How can a small protein cover exposed greasy side chains while also satisfying the charges and backbone groups around them? That is the problem posed by this site on a DUF4258 domain-containing protein from Paenibacillaceae.

The target sequence: MDHMKKYWSHELDCIRKGVNRQDGYQTTISPHYINDRFNNDSYADRVFSELDILWAISKGRIVEGYDSGENGRNGSNKGRNPEPERTIVGPAVSGDYCVVIVLMKTGTRFIVKTVFPADRDRYTKHIPTGGN

The starting binder, 66 residues forming two helices joined by a loop: MSLAEEEREEERALRRLSARFARRRARNEAEEGPGPGGEQGFNFSAEDERELERIIERIKRRKARQ

A model of the two together, with the target as the first chain:
């Protein structure tokens, strides 16, 4: 676990490069997330746009990670992620904090799987307390 | 300008930036095709990211005045 954490800063830099298609890196959004956002106008309780994802990646930090063959976030059920997964906690455009889940498909390809509000109890250390 | 007018301008600016991203994404898909699983790429330049930062800083300053 501690060995993985020392590489997370570098991995986040690669994900950020992928947002701008720099140096052969590419970061994409799962069509599942895009379809829910674009195809459902009554989805008004969805809080996060592509801009929120971009901002959270730009200003956030990787705070959790699971590699191929490990139990994922839900560890009790499936037993394994087929691909490494990283949890980014960062601010949305509003300033509220969100979680961005990224699949590490290859060393140069990353996919945003989903975005949801950051649970303050789980991510207390990563969410500033002094702002409004 | 009133706070309400500032908020509306900020929303318009965010919508313009989102629309620009969507058009660029559609162009990239037309030229390159979708990704292997139907993934759609971000394509924000450094200039786009700076524009977003300016909008967010403007929002923060407005909220601090409230």
């Amino acid at each position: 676990m501690d060995h993985m954490k020392k590489y997370w800063s570098h991995e986040l830099d690669c994900i950020r490069k992928g947002v701008n298609r720099q140096d052969g890196y590419q970061t994409t959004i799962s069509p599942h997330y895009i379809n829910d956002r674009f195809n459902n106008d009554s989805y008004a309780d969805r809080v996060f746009s592509e801009l929120d994802i971009l901002w959270a990646i730009s200003k956030g930090r990787i705070v959790e990670g699971y590699d191929s063959g490990e139990n994922g976030r839900n560890g009790s059920n499936k037993g394994r992620n087929p691909e490494p997964e990283r949890t980014i906690v960062g601010p949305a455009v509003s300033g509220d904090y969100c979680v961005v889940i990224v699949l590490m498909k290859t060393g140069t390809r990353f996919i945003v799987k989903t975005v949801f509000p950051a649970d303050r109890d789980r991510y207390t250390k990563h969410i500033p307390t002094g702002g409004n | 300008m009133s706070l309400a007018e500032e908020e509306r301008e900020e929303e318009r600016a965010l919508r313009r930036l989102s629309a620009r991203f969507a058009r660029r994404r559609a162009r990239n898909e037309a030229e390159e095709g979708p990704g292997p699983g139907g993934e759609q790429g971000f394509n924000f330049s450094a200039e786009d990211e700076r524009e977003l930062e300016r909008i967010i800083e403007r929002i923060k300053r407005r909220k601090a005045r409230q």

No affinity has been measured here, and all structures and outcomes are predictions. Each variant mutates the binder and is compared with the parent sequence, the best design so far, which changes only when a variant comes out ahead.

## Variant 1

What does F21K+G38W do? Predicted affinity is lower. In the first helix, F21 only grazes target E50, whereas lysine forms a salt bridge with it and meets target L51. In the loop, W38 finds no steady partner, and F42 loses its backbone hydrogen bond to target T27. A new salt bridge does not guarantee a net gain.

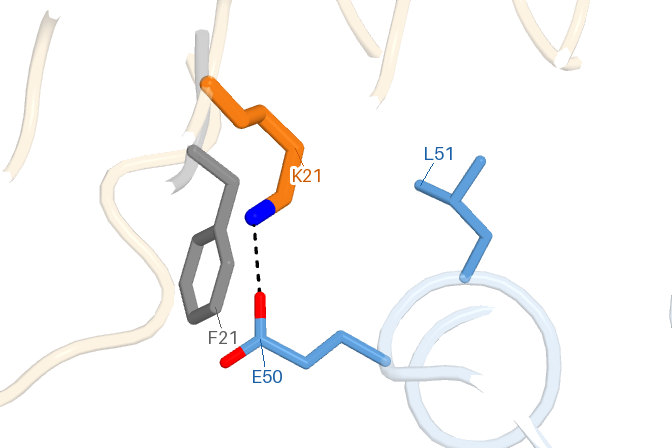
F21K beside target E50 and L51, with the old side chain gray, the new one orange and target residues blue. These views use one predicted model apiece and draw its polar contacts as dashes; the text follows the consensus of the predictions, so the two can differ.

## Variant 2

How does R25N+L52R fare? It comes out far behind in the prediction, with no reliable placement. In the parent sequence, R25 pairs with target E50 and L52 rests on target W55. Removing a charge from one helix and adding one to the other's hydrophobic face could both hurt.

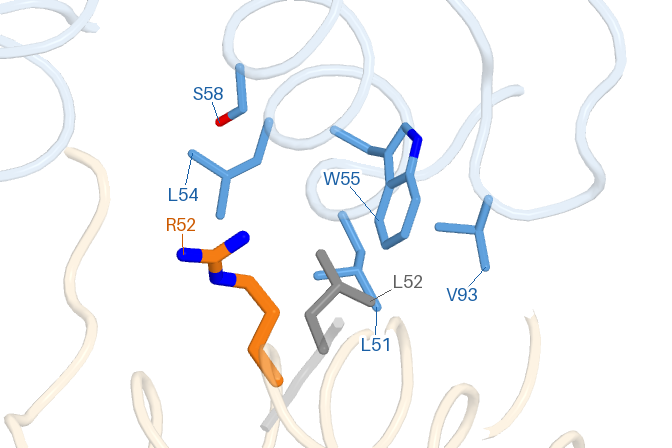
L52R near target L51, L54, W55, S58 and V93.

## Variant 3

What follows from L17V+I56K? Predicted affinity is much lower, and the binding geometry becomes uncertain. Helical residues L17 and I56 normally cover target L51 and target W55 and V93, respectively. Valine may fall short, while lysine's charge may be costly to bury.

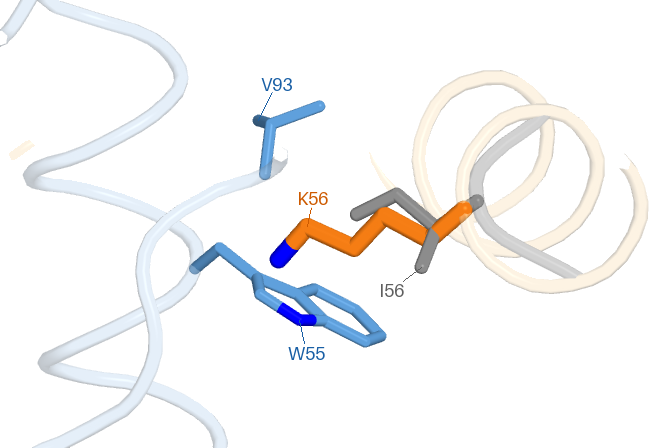
I56K, overlaid on the parent sequence's pose, with target W55 and V93.

## Variant 4

Does F44N+I59Y help or hurt? It is predicted to weaken binding greatly, leaving no trustworthy complex. Loop residue F44 had contacted target V19 and L54, while I59 had no steady partner. Losing the ring is the likelier cause, though this pair cannot establish that.

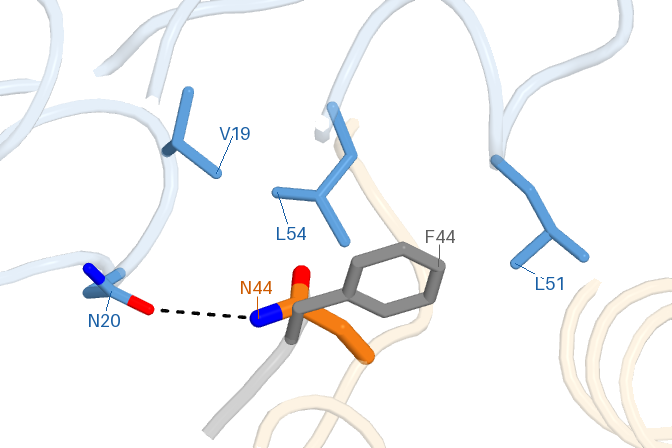
F44N among target V19, N20, L51 and L54.

## Variant 5

And F44M+E57R? This comes out behind in the prediction. Methionine keeps the backbone hydrogen bond to target V19 and contact with target L54, but no longer nestles against that valine. Binder F42 gains contact with target T28 while losing its bond to target T27. Position 57 stays unengaged, suggesting a poorer fit at 44.

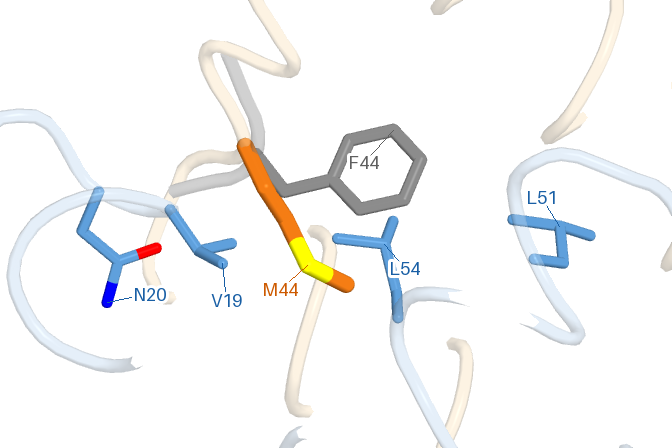
F44M with target V19, N20, L51 and L54.

## Variant 6

What happens with L14F+E32R in the first helix? Predicted affinity falls sharply, and the binder cannot be placed reliably. L14 had fitted against target L51 and V93, and E32 had paired with target R21. Crowding by the ring and repulsion between arginines are both plausible.

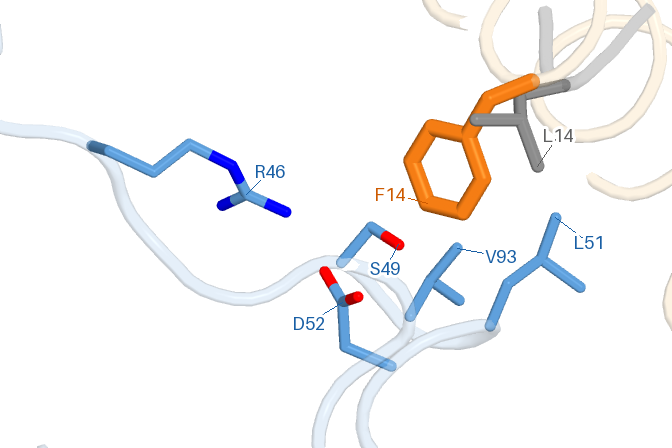
L14F near target R46, S49, L51, D52 and V93.

## Variant 7

Where does E49S+L52K land? Far behind in the prediction, without a dependable pose. In the second helix, serine may be too short to keep E49's hydrogen bond to target S58, and lysine puts a charge where leucine met target W55.

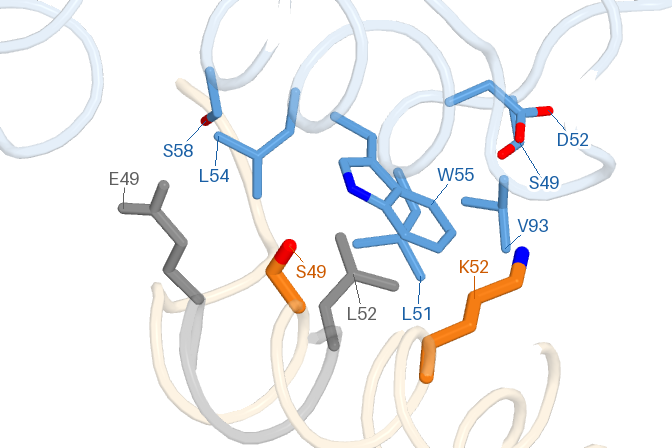
E49S+L52K with nearby target residues, including W55, S58 and V93.

## Variant 8

What about L17I+L52K? Predicted affinity is again much lower, and the arrangement is unresolved. Isoleucine changes the branching beside target L51, but suspicion falls on position 52, since every variant with a charge there has fared similarly. None isolates it, however.

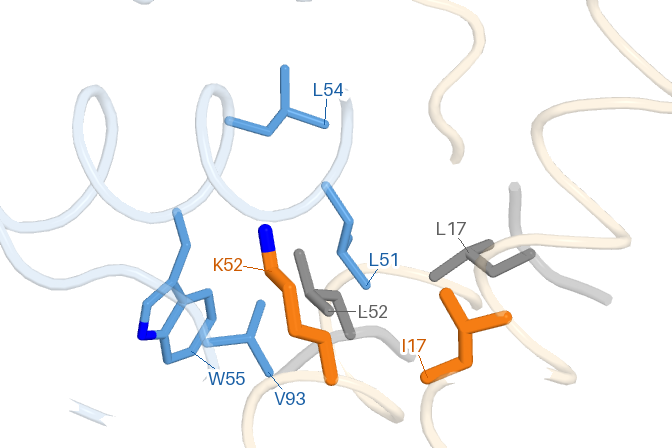
L17I+L52K around target L51, L54, W55 and V93.

## Variant 9

How does Q40F+I56V compare? It is predicted to strengthen binding and becomes the parent sequence. In the loop, F40 keeps the backbone bond to target I29 and contact with target I34, adding target P31. V56 still covers target W55 and V93, and F42 now reaches target T28. Broader nonpolar contact may help, but neither mutation can claim the credit alone.

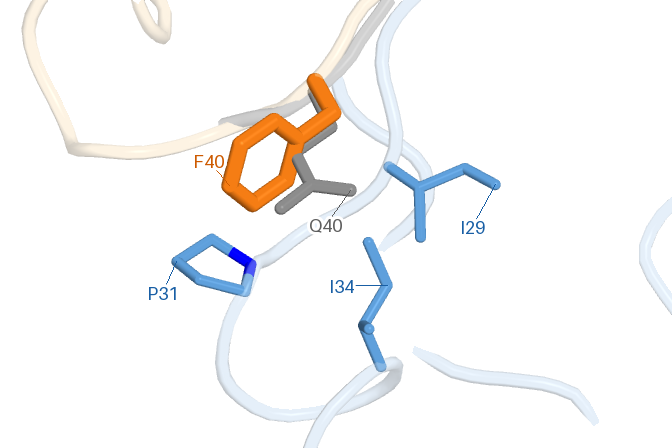
Q40F beside target I29, P31 and I34.

## Variant 10

What does the loop make of E39Q+S45L? Predicted affinity is about the same, so neither mutation is kept. Glutamine gives up E39's salt bridge to target R109 and contacts with target T28 and I111. Leucine loses serine's faint touch on target N20. The contacts do not explain why this costs so little.

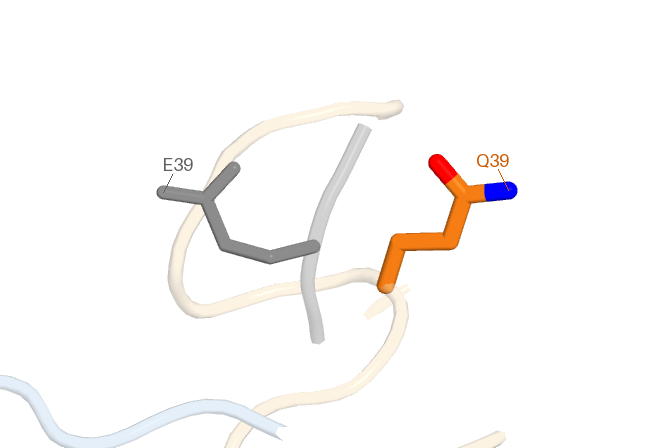
E39Q, with the old binder overlaid on the new pose and no target residue close enough to draw.

## Variant 11

Which way does F42P+F44I go? Predicted affinity is lower. F42 had spanned a broad patch including target V19, T27 and I29, whereas proline retains only target E50 and L54. Backbone bonds from position 42 to target T27 and from 44 to target V19 disappear. Proline, rigid and lacking an amide hydrogen, probably suits this stretch poorly.

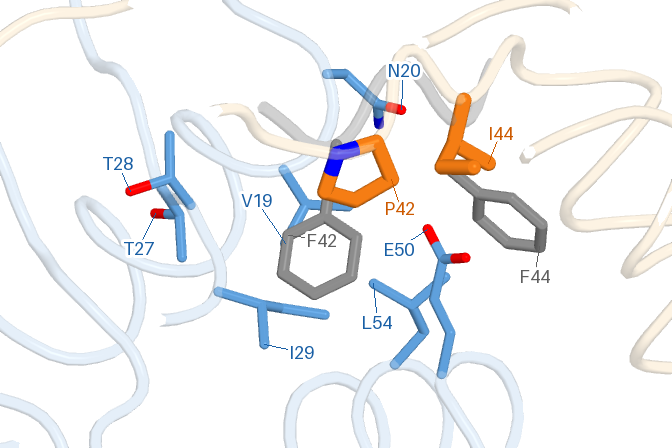
F42P+F44I with target residues including V19, T27, I29, E50 and L54.

## Variant 12

What comes of S18V+L52F? It is predicted to weaken binding greatly, and no convincing docking emerges. S18 had sat against target L51, and L52 against target W55. Both replacements are larger and nonpolar, which suggests that shape matters here as well as greasiness.

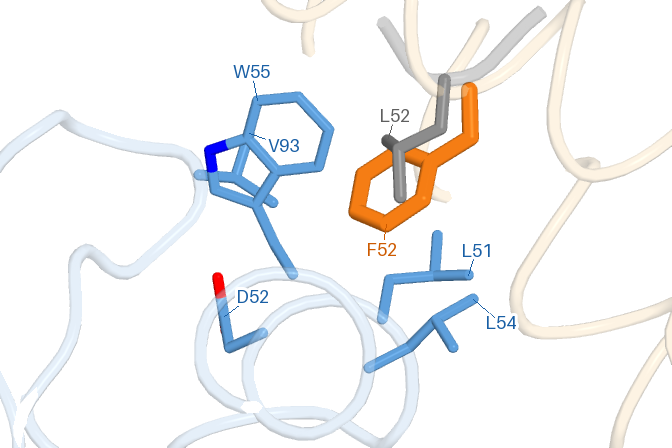
L52F near target L51, D52, L54, W55 and V93.

## Variant 13

How do the smaller side chains of S18A+V56A fare? They come out behind in the prediction. A18 still meets target L51, but A56 keeps only target W55 and loses target V93. Although binder L52 picks up that contact, alanine probably leaves the patch underfilled.

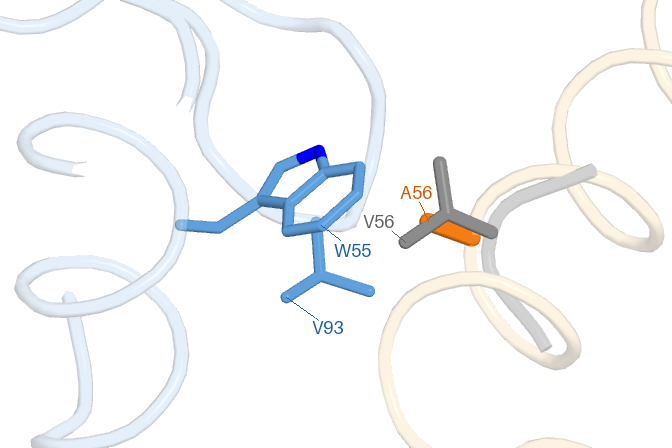
V56A beside target W55 and V93.

## Variant 14

What is the effect of E32I+E53W? Predicted affinity is far lower. Isoleucine loses the salt bridge to target R21, while tryptophan simply lies against target W55, as glutamate did. Binder F44 also loses its backbone bond to target V19, so polar interactions seem to be surrendered for little return.

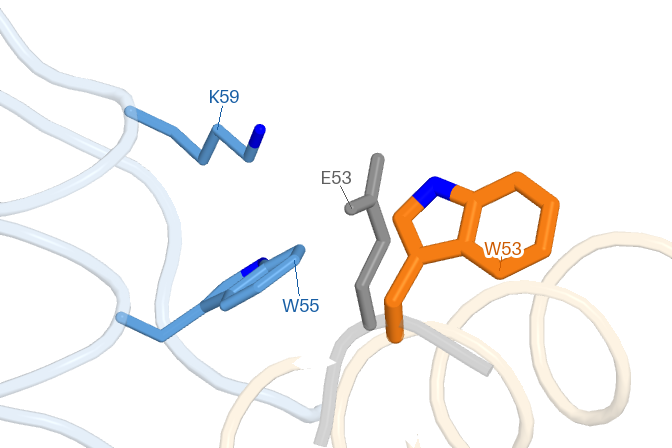
E53W next to target W55 and K59.

## Variant 15

Where does G35P+F40Q stand? It comes out ahead in the prediction, and both mutations carry forward. Proline rests on target T28 where glycine had no steady contact, and E39 gains a hydrogen bond to the same threonine. Restored Q40 releases target P31 but keeps its backbone bond to target I29. Proline may steady the loop, though it is not tested alone.

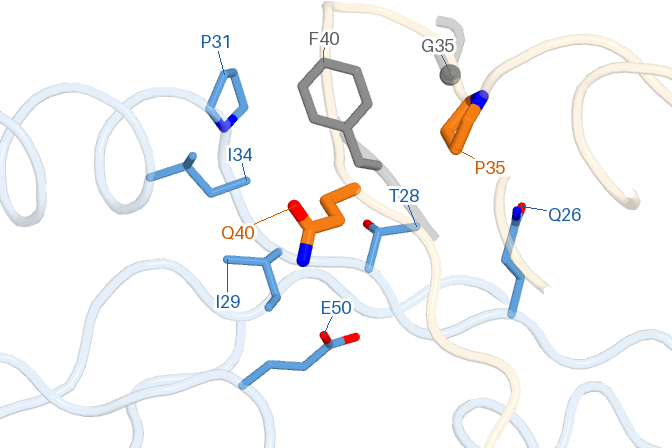
G35P+F40Q with target Q26, T28, I29, P31, I34 and E50.

## Variant 16

What does E32D+E39F bring? Lower predicted affinity. Aspartate preserves the salt bridge to target R21. Phenylalanine spreads across target T28, S30, P31 and I111 but forfeits glutamate's hydrogen bond and its pairing with target R109. Since variant 10 tolerates losing that pairing, the ring's bulk or the shorter reach at 32 may contribute.

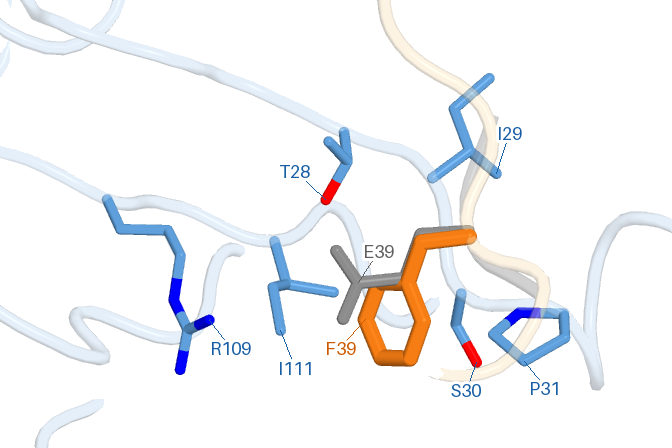
E39F among target T28, I29, S30, P31, R109 and I111.

## Variant 17

How about L17N+P35T? It falls far behind in the prediction. Snug contacts with target L51 and T28 become glancing ones, while F42 loses its bond to target T27 and N43 leaves target R21. A polar side chain on the helix face and a looser loop may share the blame.

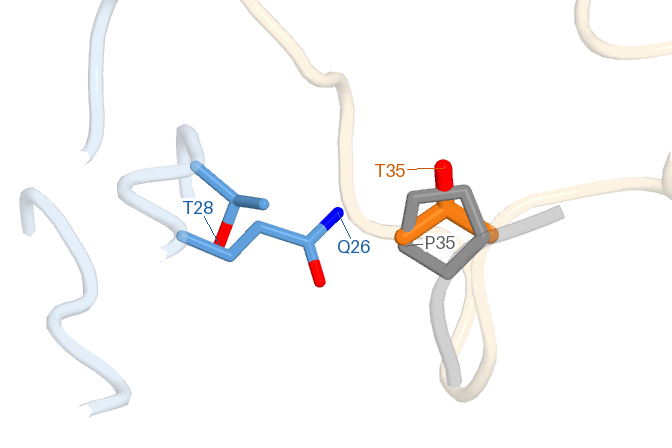
P35T beside target Q26 and T28.

## Variant 18

What happens when F21L+F42L replaces two rings? Predicted affinity is higher, making this the parent sequence. L21 only brushes target L51 and L54, where phenylalanine pressed closer. L42 keeps most of its broad patch, exchanging target I53 for L54, but lacks the backbone bond to target T27. Leucine may fit more easily, though the contacts do not clearly explain the gain.

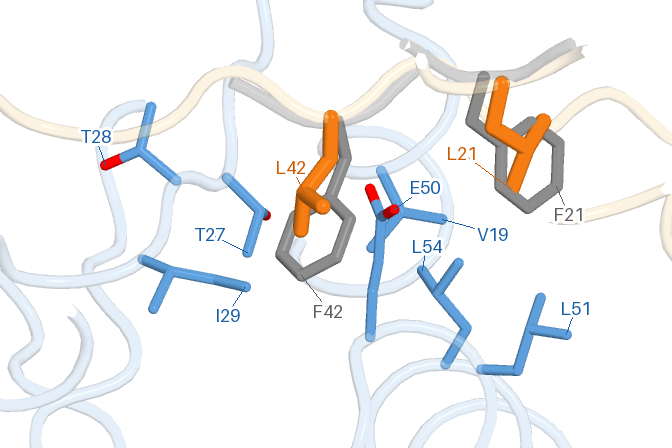
F21L+F42L with target V19, T27, T28, I29, E50, L51 and L54.

## Variant 19

What does Q40R+N43R do in the loop? Predicted affinity is essentially unchanged, and the parent sequence stays. Both positions keep their backbone bonds. R40 adds a salt bridge to target E50 and contacts with target I29 and F38, but R43 sits near the like charge of target R21, and E49 loses its bond to target S58. Gains and losses may cancel.

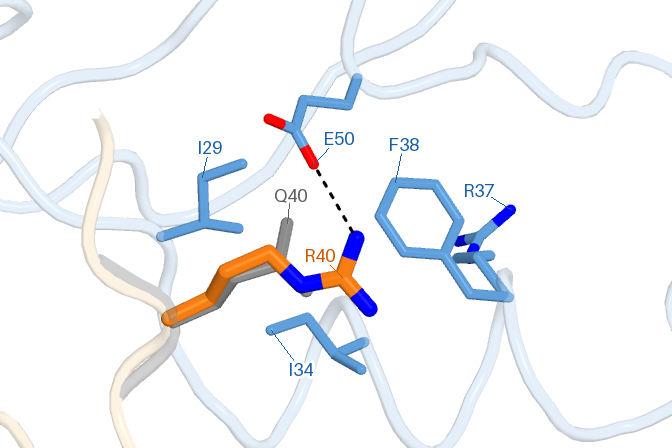
Q40R near target I29, I34, R37, F38 and E50.

## What the predictions favor

The best design is variant 18, which differs from the start by F21L+G35P+F42L+I56V and has much higher predicted affinity.

Its sequence: MSLAEEEREEERALRRLSARLARRRARNEAEEGPPPGGEQGLNFSAEDERELERIVERIKRRKARQ

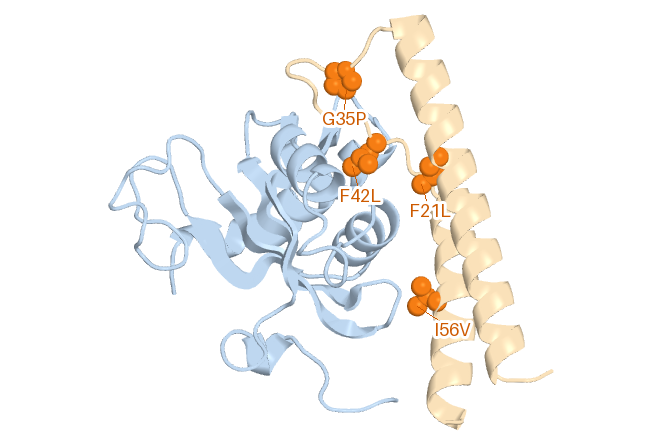
The final complex, with the target pale blue, the binder pale orange and side chains that differ from the start as orange spheres.

The predictions favor medium-sized aliphatic side chains on the helices, with L14, L17, L52 and V56 covering target L51, W55 and V93. In the loop, they favor P35 against target T28, and L42 and F44 over target V19 and L54. Backbone hydrogen bonds tie binder Q40 to target I29, and binder N43 and F44 to target V19. Around this core, R25 and E32 pair with target E50 and R21, while E39's bridge to target R109 appears more dispensable.

Because mutations come in pairs, the cautions are inferences. The predictions argue against positive charge at binder positions 52 and 56, polar residues at 17 and 44, rings at 14 and 52, proline at 42, alanine at 56, and removing the negative charge at 32.